# Changing an antibody Fv against a clostridial nucleotidyl transferase domain protein

The starting design was an antibody Fv modelled against a polymerase nucleotidyl transferase domain-containing protein from Clostridia, or possibly one domain of it. All structures and binding effects here were computed, and none was measured.

Target sequence: MENVQDIALEFSRLAKGILGSRLTKVILYGSCARGDYTENSDIDIMLLTTLSDKEIEKIETEVFNLAFEFEMKYFVDISVVIKNEEQFNYWLGALPF

Starting design: VH: EVQLQQSGAELVKPGSSVKISCKTSGDTNDDYAMNWVKQSHGKSLEWIGNIFPLVGFKRYNQKFKGKATLTVDKSSSTAYIQLNSLTSEDSAVYYCARDELLNDDDGHYGMAYWGQGTTLTVSS VL: DIVMTQSPASLSASVGDTVTITCRASEFIDDYLTWYQQKQGGSPQLLVYAASKLVDAVPSRFSGSGSGTQFSLKINRLQPEDFGTYYCQHSYTVPYAFGGGTKLEIK

A model of the two together, with the target as the first chain:
Amino acid sequence: MENVQDIALEFSRLAKGILGSRLTKVILYGSCARGDYTENSDIDIMLLTTLSDKEIEKIETEVFNLAFEFEMKYFVDISVVIKNEEQFNYWLGALPF
Amino acid sequence: EVQLQQSGAELVKPGSSVKISCKTSGDTNDDYAMNWVKQSHGKSLEWIGNIFPLVGFKRYNQKFKGKATLTVDKSSSTAYIQLNSLTSEDSAVYYCARDELLNDDDGHYGMAYWGQGTTLTVSS
Amino acid sequence: DIVMTQSPASLSASVGDTVTITCRASEFIDDYLTWYQQKQGGSPQLLVYAASKLVDAVPSRFSGSGSGTQFSLKINRLQPEDFGTYYCQHSYTVPYAFGGGTKLEIK
């Protein structure tokens, strides 16, 4: 509840430390983005990267373990999704809107 | 300016444990990773692991898991490595070295600050 | 684990020479490569990060290049203070790893 934006920012900085330039964008979405976050809600974070699916598999455990440490420190639930940015943008363009 | 000061040389017997300290001065920032590196005499450098003091997140080289334990005391800006069940193969110089997580656009800056090293000698 | 293979293991050169040290990764590491210099009796010092970016205060006669699996450190107009041991290191995945080092001796 308090400082959800600050928690997400701290997580993003350390995730940047793990991924470096491979991390291109961090998106806070879901209830946090809408402003209707509750203590029962996840903090929904998407990491857009230059990584292929195979490369994501190699790094994702490390990122999830980082998220777990934030959950234990701040008593929050963090849901992290890691995507290739080009594939993400392709799917956005391919969806019927 | 950031400086890392390590504890002094250690001469110890096989089977014992040692705890080496690395004190940071010159800033109070927690946004870094503290790495530990082993250099055997005349040999290449080996990465032991690191710790992110902000949340206590630790990463280990599997070779050193069980041998080394990384901790920090944030109140004193001091990182520690504990080495257990020492053998002569653990004799080396041990360095702490800091990655600056937020000093670089790319986020993979490298270890910009190094301690002076701590010589560990394990002898019978 | 990603292995870094560094060559040559030692190199003798004269002041004023241009030298090149190479480093090969066993797997793709993009540009997640750093170069360190260690002078006798001292700690390693960061020279180059992101394969090609020079740390402030490092003389411009040093340059790094490469990406993927093949990397080089070049030193132009070698000076007496450049003598020492040079290490490459990747930070692409855990565990991080160093090359075996290149001892640069000035003739």

Residues are numbered sequentially along each chain. The heavy-chain CDR-H2 loop lay across the target's helices, with F52, L54, V55 and F57 against a surface that included target L14, L66 and F70. Light-chain Y32 and Y92 met the target loop around R22. Salt bridges joined heavy-chain D31 to target R13, heavy-chain R59 to target E62, and light-chain E27 to target K58.

Each mutant was built on, and compared with, the best design so far, called the template.

## 1. Heavy-chain F52E + V55M + F57Q

In the template, F52 rested on target L14, V55 on target E69 and F70, and F57 on target E62, N65, L66 and E69. The mutant's predicted affinity came out far behind, and no reliable binding position emerged. Replacing two aromatic rings with polar groups probably spoiled the hydrophobic packing, although the three changes could not be separated.

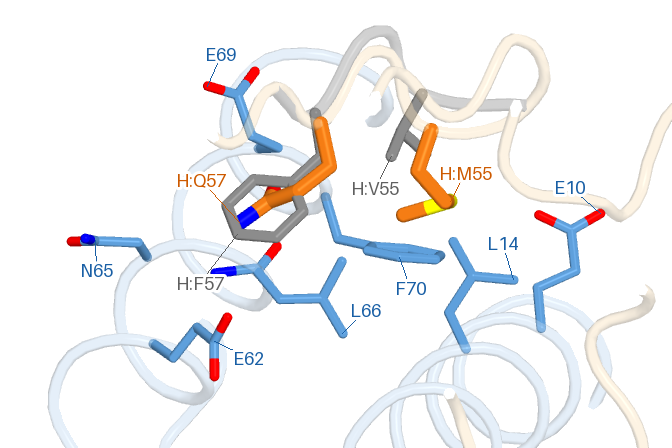
Heavy-chain F57Q and V55M laid onto the template's pose near target L66, E69 and F70, with old side chains gray, new ones orange and target residues blue. Here and below, any dashes link polar atoms that lie close in one sampled model; only those that persist from model to model count as bonds in the text.

## 2. Heavy-chain D31E + F57V + H108K

D31 paired with target R13, F57 covered the helix around target L66, and H108 had no lasting contact. The mutant was predicted to be less able to bind, and its placement was uncertain. Glutamate preserved the charge at 31, so a likelier cause was that valine spanned less of the helix than phenylalanine.

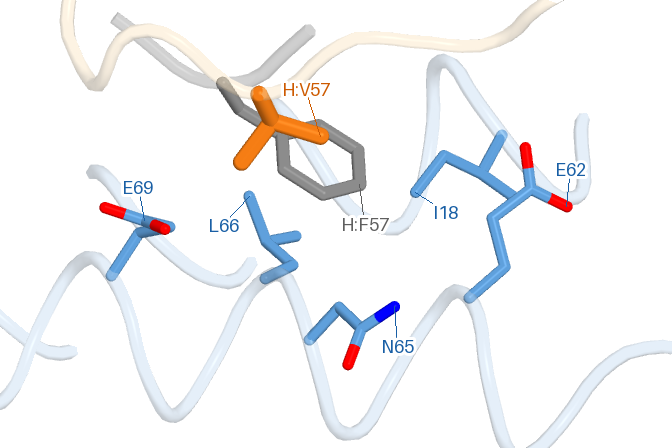
Heavy-chain F57V with target E62, N65, L66 and E69.

## 3. Heavy-chain R59Y with light-chain E27H + V94Q

Heavy-chain R59 and light-chain E27 formed salt bridges with target E62 and K58, respectively, while light-chain V94 grazed E62. In the model, these changes made the binder much less sticky, with no dependable pose. Removing two complementary charges at once was a plausible explanation.

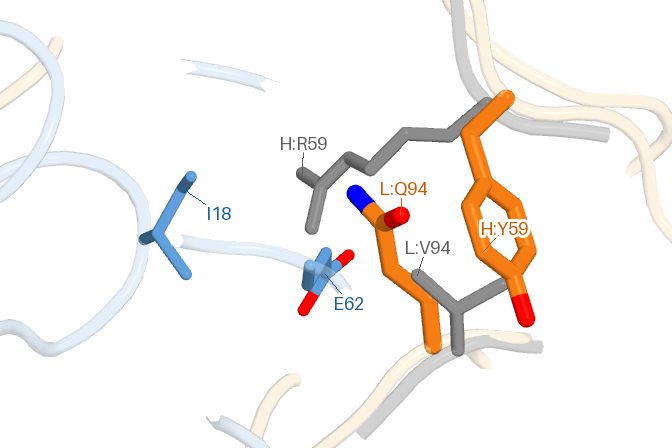
Heavy-chain R59Y and light-chain V94Q laid onto the template's pose beside target I18 and E62.

## 4. Heavy-chain V55F

V55 sat against target E69 and F70. Carrying V55F, the binder was expected to attach far less firmly, and it could not be placed with confidence. This single change suggested a snug site, where the particular shape of valine mattered more than extra hydrophobic surface.

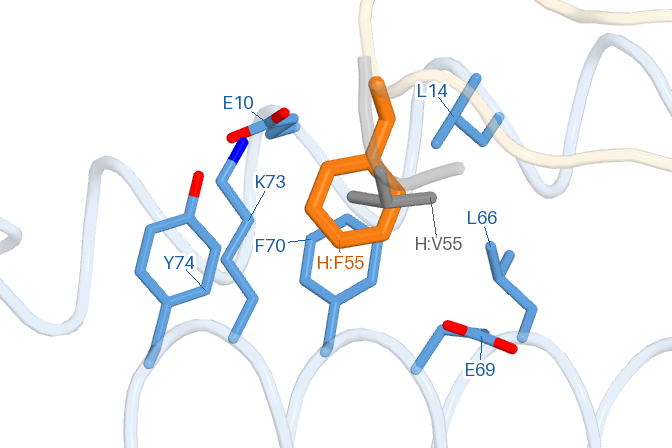
Heavy-chain V55F among target L14, L66, E69, F70 and K73.

## 5. Heavy-chain L54I + F57L + D106Y

L54 lay on target E10 and L14, with a backbone hydrogen bond to target K73. F57 reached from target E62 to E69, and D106 skimmed target K16, G20 and S21. The prediction was probably no real difference in affinity, so the template stayed.

I54 reproduced the leucine's contacts, L57 kept all of the phenylalanine's except target E62, and Y106 found no steady partner. Heavy-chain R59 stopped packing on E62, while heavy-chain F52 gained target I18 and H108 gained target G20. These similar hydrophobic replacements appeared to be tolerated.

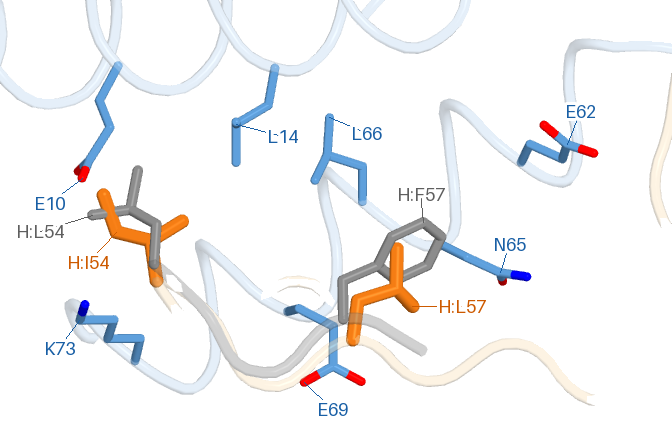
Heavy-chain F57L and L54I with target E10, L14, L66 and E69.

## 6. Heavy-chain H108Y

H108, in CDR-H3, had no persistent contact with the target. Set against the template, the mutant's computed affinity came out ahead, and H108Y was carried forward.

Y108 packed on target G17 and I18 and formed a hydrogen bond between its backbone and that of G17. Heavy-chain F52 also reached I18. Glycine leaves a helix surface exposed, and the larger ring probably helped the loop settle against it.

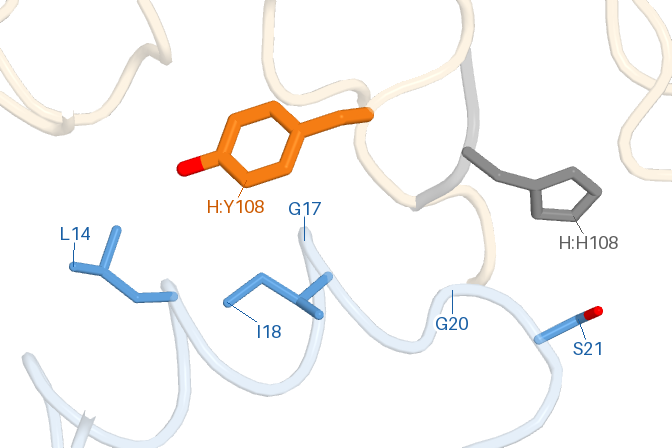
Heavy-chain H108Y beside target G17, I18, G20 and S21.

## 7. Heavy-chain D105E + Y108E with light-chain V55A

Heavy-chain D105 made a backbone hydrogen bond to target K16, and Y108 lay on target G17 and I18. Light-chain V55 had no regular contact. The mutant was predicted to be much less able to bind.

E105 lost its hold, E108 only brushed target K16, G17 and G20, and light-chain A55 stayed clear. New packing by heavy-chain L101 on target L14 and light-chain Y32 on target S21 apparently did not offset the loosened CDR-H3.

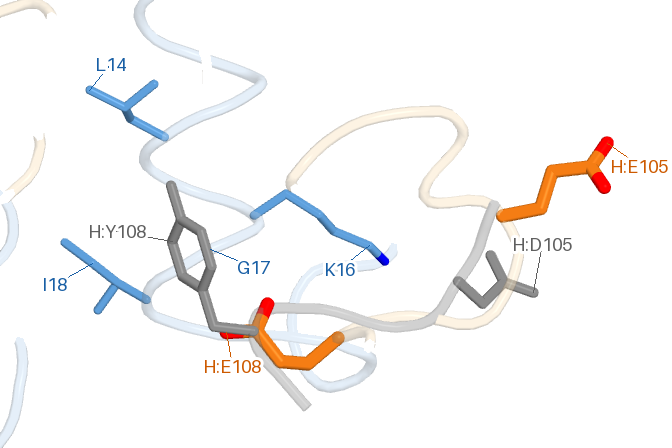
Heavy-chain Y108E and D105E near target K16, G17 and I18.

## 8. Heavy-chain G107S with light-chain Y32L + Y92R

Heavy-chain G107 lightly touched target K16, G17 and G20. Light-chain Y32 hydrogen-bonded to target L19, S21 and R22, and Y92 packed on R22 and made a backbone hydrogen bond to it. These changes rendered the modelled binder far less sticky.

Light-chain L32 packed on target S21 and R22 without hydrogen bonds. R92 gained a salt bridge to target E55 but brought positive charge close to R22. Heavy-chain S107 made little contact, and Y108 lost its grip on target G17. Repulsion and this shift in CDR-H3 may both have contributed.

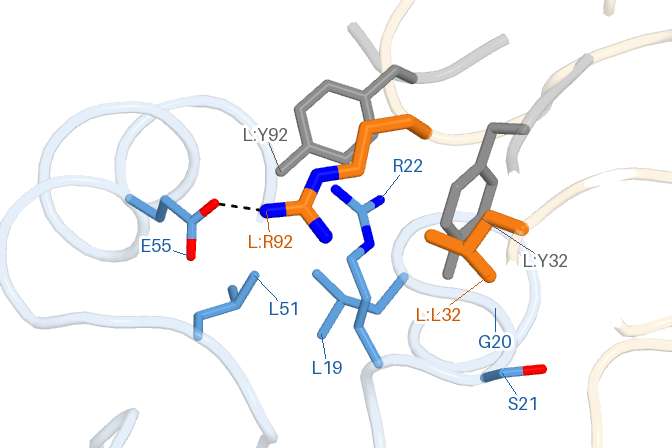
Light-chain Y32L and Y92R with target L19, S21, R22 and E55.

## 9. Heavy-chain Y108E

Y108 held target G17 and I18 through packing and a backbone hydrogen bond to G17. With Y108E alone, the binder was expected to attach much less firmly.

E108 kept no steady contact, though heavy-chain L101 picked up target L14. In this template the ring seemed to anchor CDR-H3 on a nonpolar patch, a job poorly suited to a carboxylate.

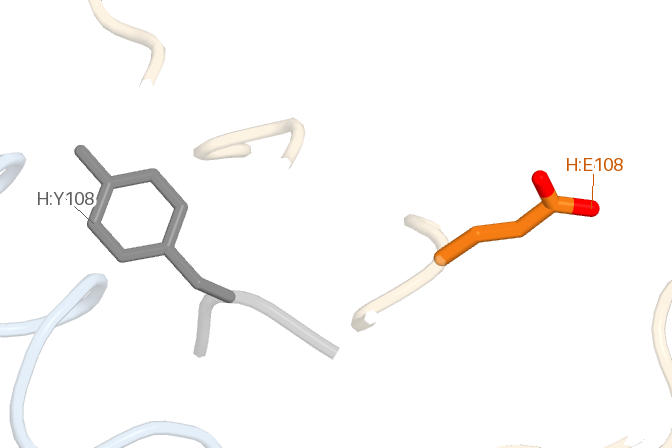
Heavy-chain Y108E, with the old binder laid onto the new pose and no target residue close enough to draw.

## 10. Heavy-chain D31E with light-chain Y32V + T93L

In this template, heavy-chain D31 only grazed target L14. Light-chain Y32 had its hydrogen bonds to target L19, S21 and R22, and T93 had no stable partner. The calculation pointed to a probable gain in affinity, and all three changes entered the template.

Heavy-chain E31 packed on target R13 and L14 and formed a salt bridge with R13, despite lying near the like-charged target E10. Light-chain L93 packed on target K58, while V32 scarcely reached R22. In the heavy chain, Y108 moved from target G17 to S21, Y109 gained target K16, and F57 gained target I18. Longer side chains at 31 and 93, together with this rearrangement, may have outweighed the lost hydrogen bonds.

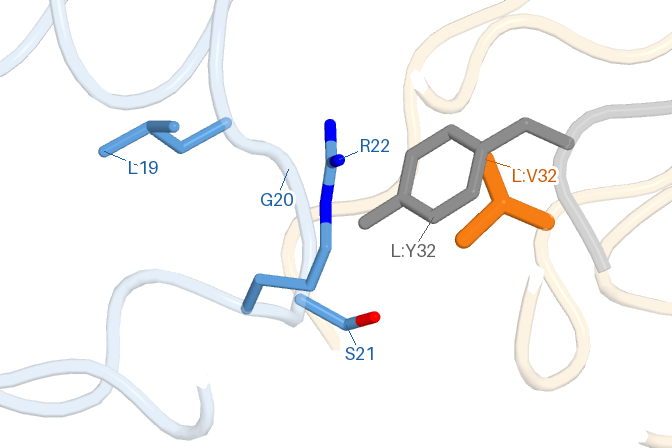
Light-chain Y32V beside target L19, G20, S21 and R22.

## 11. Heavy-chain Y109S with light-chain V32M + Y92P

Heavy-chain Y109 lay on target K16 and G17. Light-chain V32 brushed target R22, while Y92 packed and hydrogen-bonded with both R22 and target E55. The mutant's predicted affinity fell far behind the template's.

Heavy-chain S109 lost contact, and light-chain P92 packed only on target G20. Light-chain M32 reached R22, but E27 lost its salt bridge to target K58 and V94 left target E62. Removing two well-placed tyrosines was the likely cost, as neither replacement could supply a ring's broad surface.

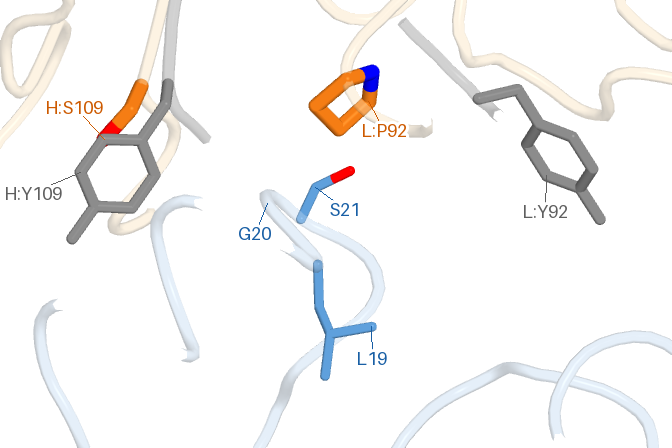
Light-chain Y92P and heavy-chain Y109S near target L19, G20 and S21, with the old binder laid onto the new pose.

## 12. Heavy-chain D104E + D106K + Y108E

D104 had no consistent contact, D106 skimmed target K16 and S21, and Y108 packed on and hydrogen-bonded to S21. The mutant was predicted to be better able to bind and became the template.

E104 made a backbone hydrogen bond to target K16, and heavy-chain Y109 extended onto target G20. K106 and E108 touched the target only lightly. Y108E had been costly before, but the tyrosine had since left target G17, which may have made it dispensable. These modest contact differences did not fully explain the gain.

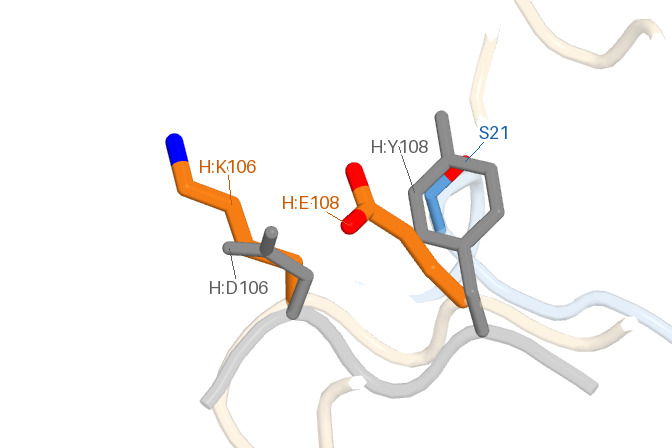
Heavy-chain D106K and Y108E beside target S21.

## 13. Heavy-chain G107N

G107 now shared a backbone-to-backbone hydrogen bond with target S21. In the model, G107N left the binder about as sticky as before, and it was not kept.

N107 retained that bond, packed on target K16 and G20, and hydrogen-bonded to the backbone of target L23. Heavy-chain E104, however, lost its bond to K16. The position evidently had room for a side chain, but the gains and the loss may have cancelled.

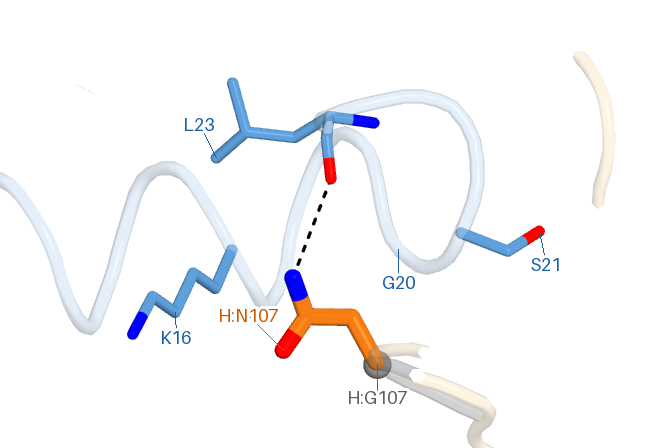
Heavy-chain G107N with target K16, G20, S21 and L23.

## 14. Heavy-chain E31D with light-chain V32Y + L93T

These changes restored three starting residues. Heavy-chain E31 engaged target R13 and L14, light-chain V32 skimmed target S21 and R22, and L93 grazed target R22, K58 and I59. The mutant was expected to attach less firmly.

Heavy-chain D31 kept the salt bridge and packing, light-chain Y32 recovered its hydrogen bonds, and T93 lost contact. Elsewhere, heavy-chain R59 left target I18, heavy-chain E104 released target K16, and light-chain E27 released target K58. The tyrosine's local bonds may have come at the expense of the wider fit, though no change was isolated.

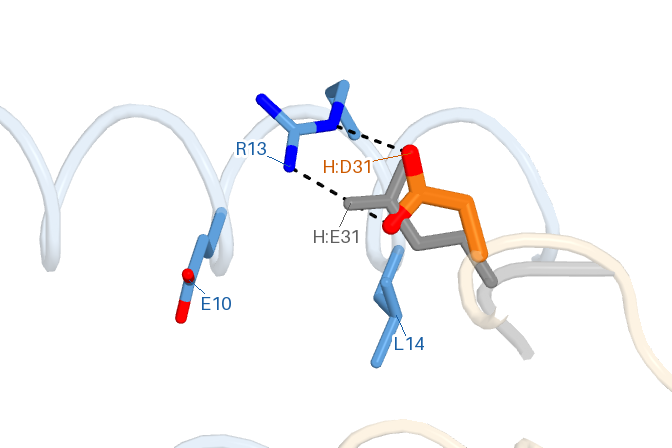
Heavy-chain E31D with target E10, R13 and L14.

## 15. Heavy-chain V55T + Y109F with light-chain L93A

Heavy-chain V55 rested on target E69 and F70, and Y109 on target K16, G17 and G20. Light-chain L93 made glancing contacts around target K58. The prediction was a probable large loss in affinity, with no trustworthy pose. Threonine resembles valine in shape but would put a hydroxyl beside F70. That was one possible cause, alongside the trimming of the other two side chains.

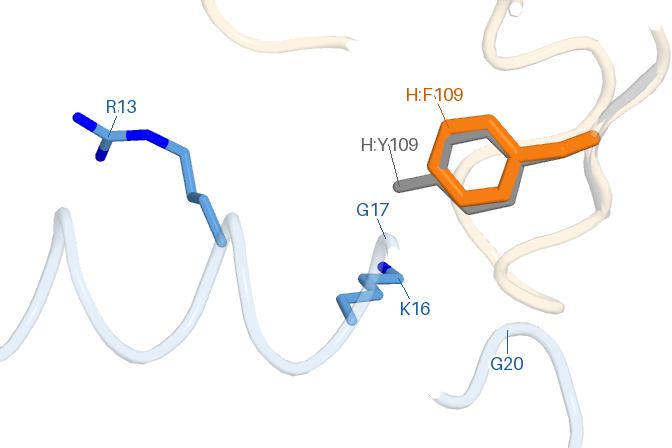
Heavy-chain Y109F laid onto the template's pose near target K16, G17 and G20.

## 16. Heavy-chain F57I + G107S with light-chain S91D

Heavy-chain F57 spanned target I18, E62, N65, L66 and E69. Heavy-chain G107 and light-chain S91 made backbone hydrogen bonds to target S21 and R22, respectively. The mutant's computed affinity came out far behind.

Heavy-chain I57 retained only target L66, and both hydrogen bonds disappeared, with light-chain D91 forming no salt bridge to R22. Heavy-chain E104 also lost its bond to target K16. Like valine, isoleucine branches close to the backbone and may have covered this helix less well than leucine or phenylalanine.

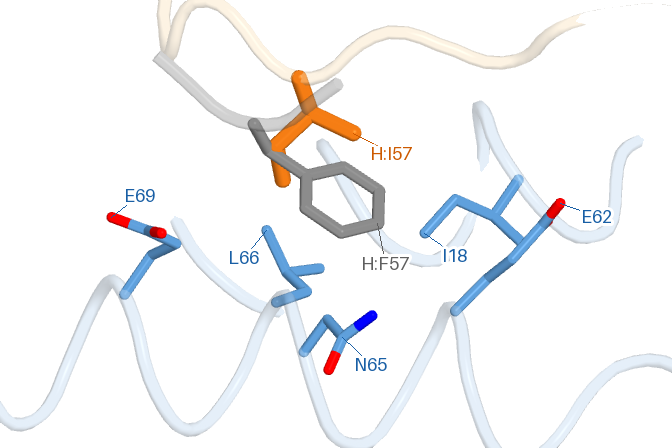
Heavy-chain F57I with target I18, E62, N65, L66 and E69.

## The best design and what the target wants

Mutant 12 was the best overall, with a confidently modelled interface and predicted binding far better than the start's. It carried heavy-chain D31E + D104E + D106K + H108E and light-chain Y32V + T93L.

Final design: VH: EVQLQQSGAELVKPGSSVKISCKTSGDTNDEYAMNWVKQSHGKSLEWIGNIFPLVGFKRYNQKFKGKATLTVDKSSSTAYIQLNSLTSEDSAVYYCARDELLNEDKGEYGMAYWGQGTTLTVSS VL: DIVMTQSPASLSASVGDTVTITCRASEFIDDVLTWYQQKQGGSPQLLVYAASKLVDAVPSRFSGSGSGTQFSLKINRLQPEDFGTYYCQHSYLVPYAFGGGTKLEIK

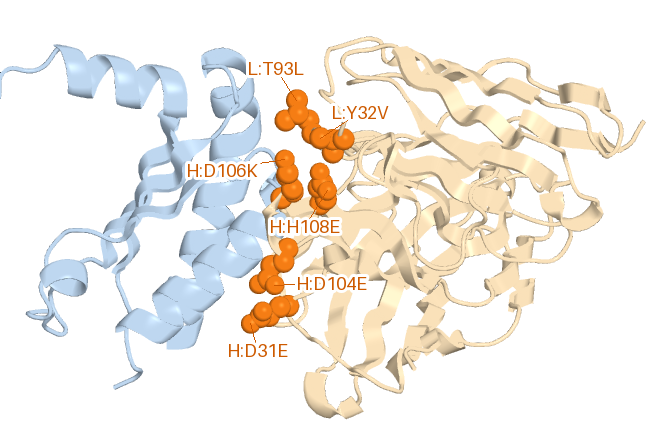
The final complex, with the target pale blue, the binder pale orange and side chains that differ from the start shown as orange spheres.

The predictions favored a hydrophobic CDR-H2 over target L14, I18, L66 and F70. In the heavy chain, this meant phenylalanine at 52, leucine or isoleucine at 54, valine at 55, and phenylalanine or possibly leucine at 57. Around that core they favored complementary charges: heavy-chain E31 for target R13, heavy-chain R59 for target E62, and light-chain E27 for target K58.

Along target K16 to R22, they favored tyrosines at heavy-chain 109 and light-chain 92, supported by backbone hydrogen bonds from heavy-chain 104 and 107 and light-chain 91. Heavy-chain 108 depended on context, benefiting from a ring when it lay on target G17 but accepting glutamate after the loop had shifted. Tyrosine at light-chain 32 was dispensable despite its hydrogen bonds.

The clearest thing to avoid was a bulky ring at heavy-chain 55. With less certainty, because the changes came in groups, the predictions also disfavored polar residues in the CDR-H2 core, valine or isoleucine at heavy-chain 57, removal of the salt bridges, and positive charge beside target R22.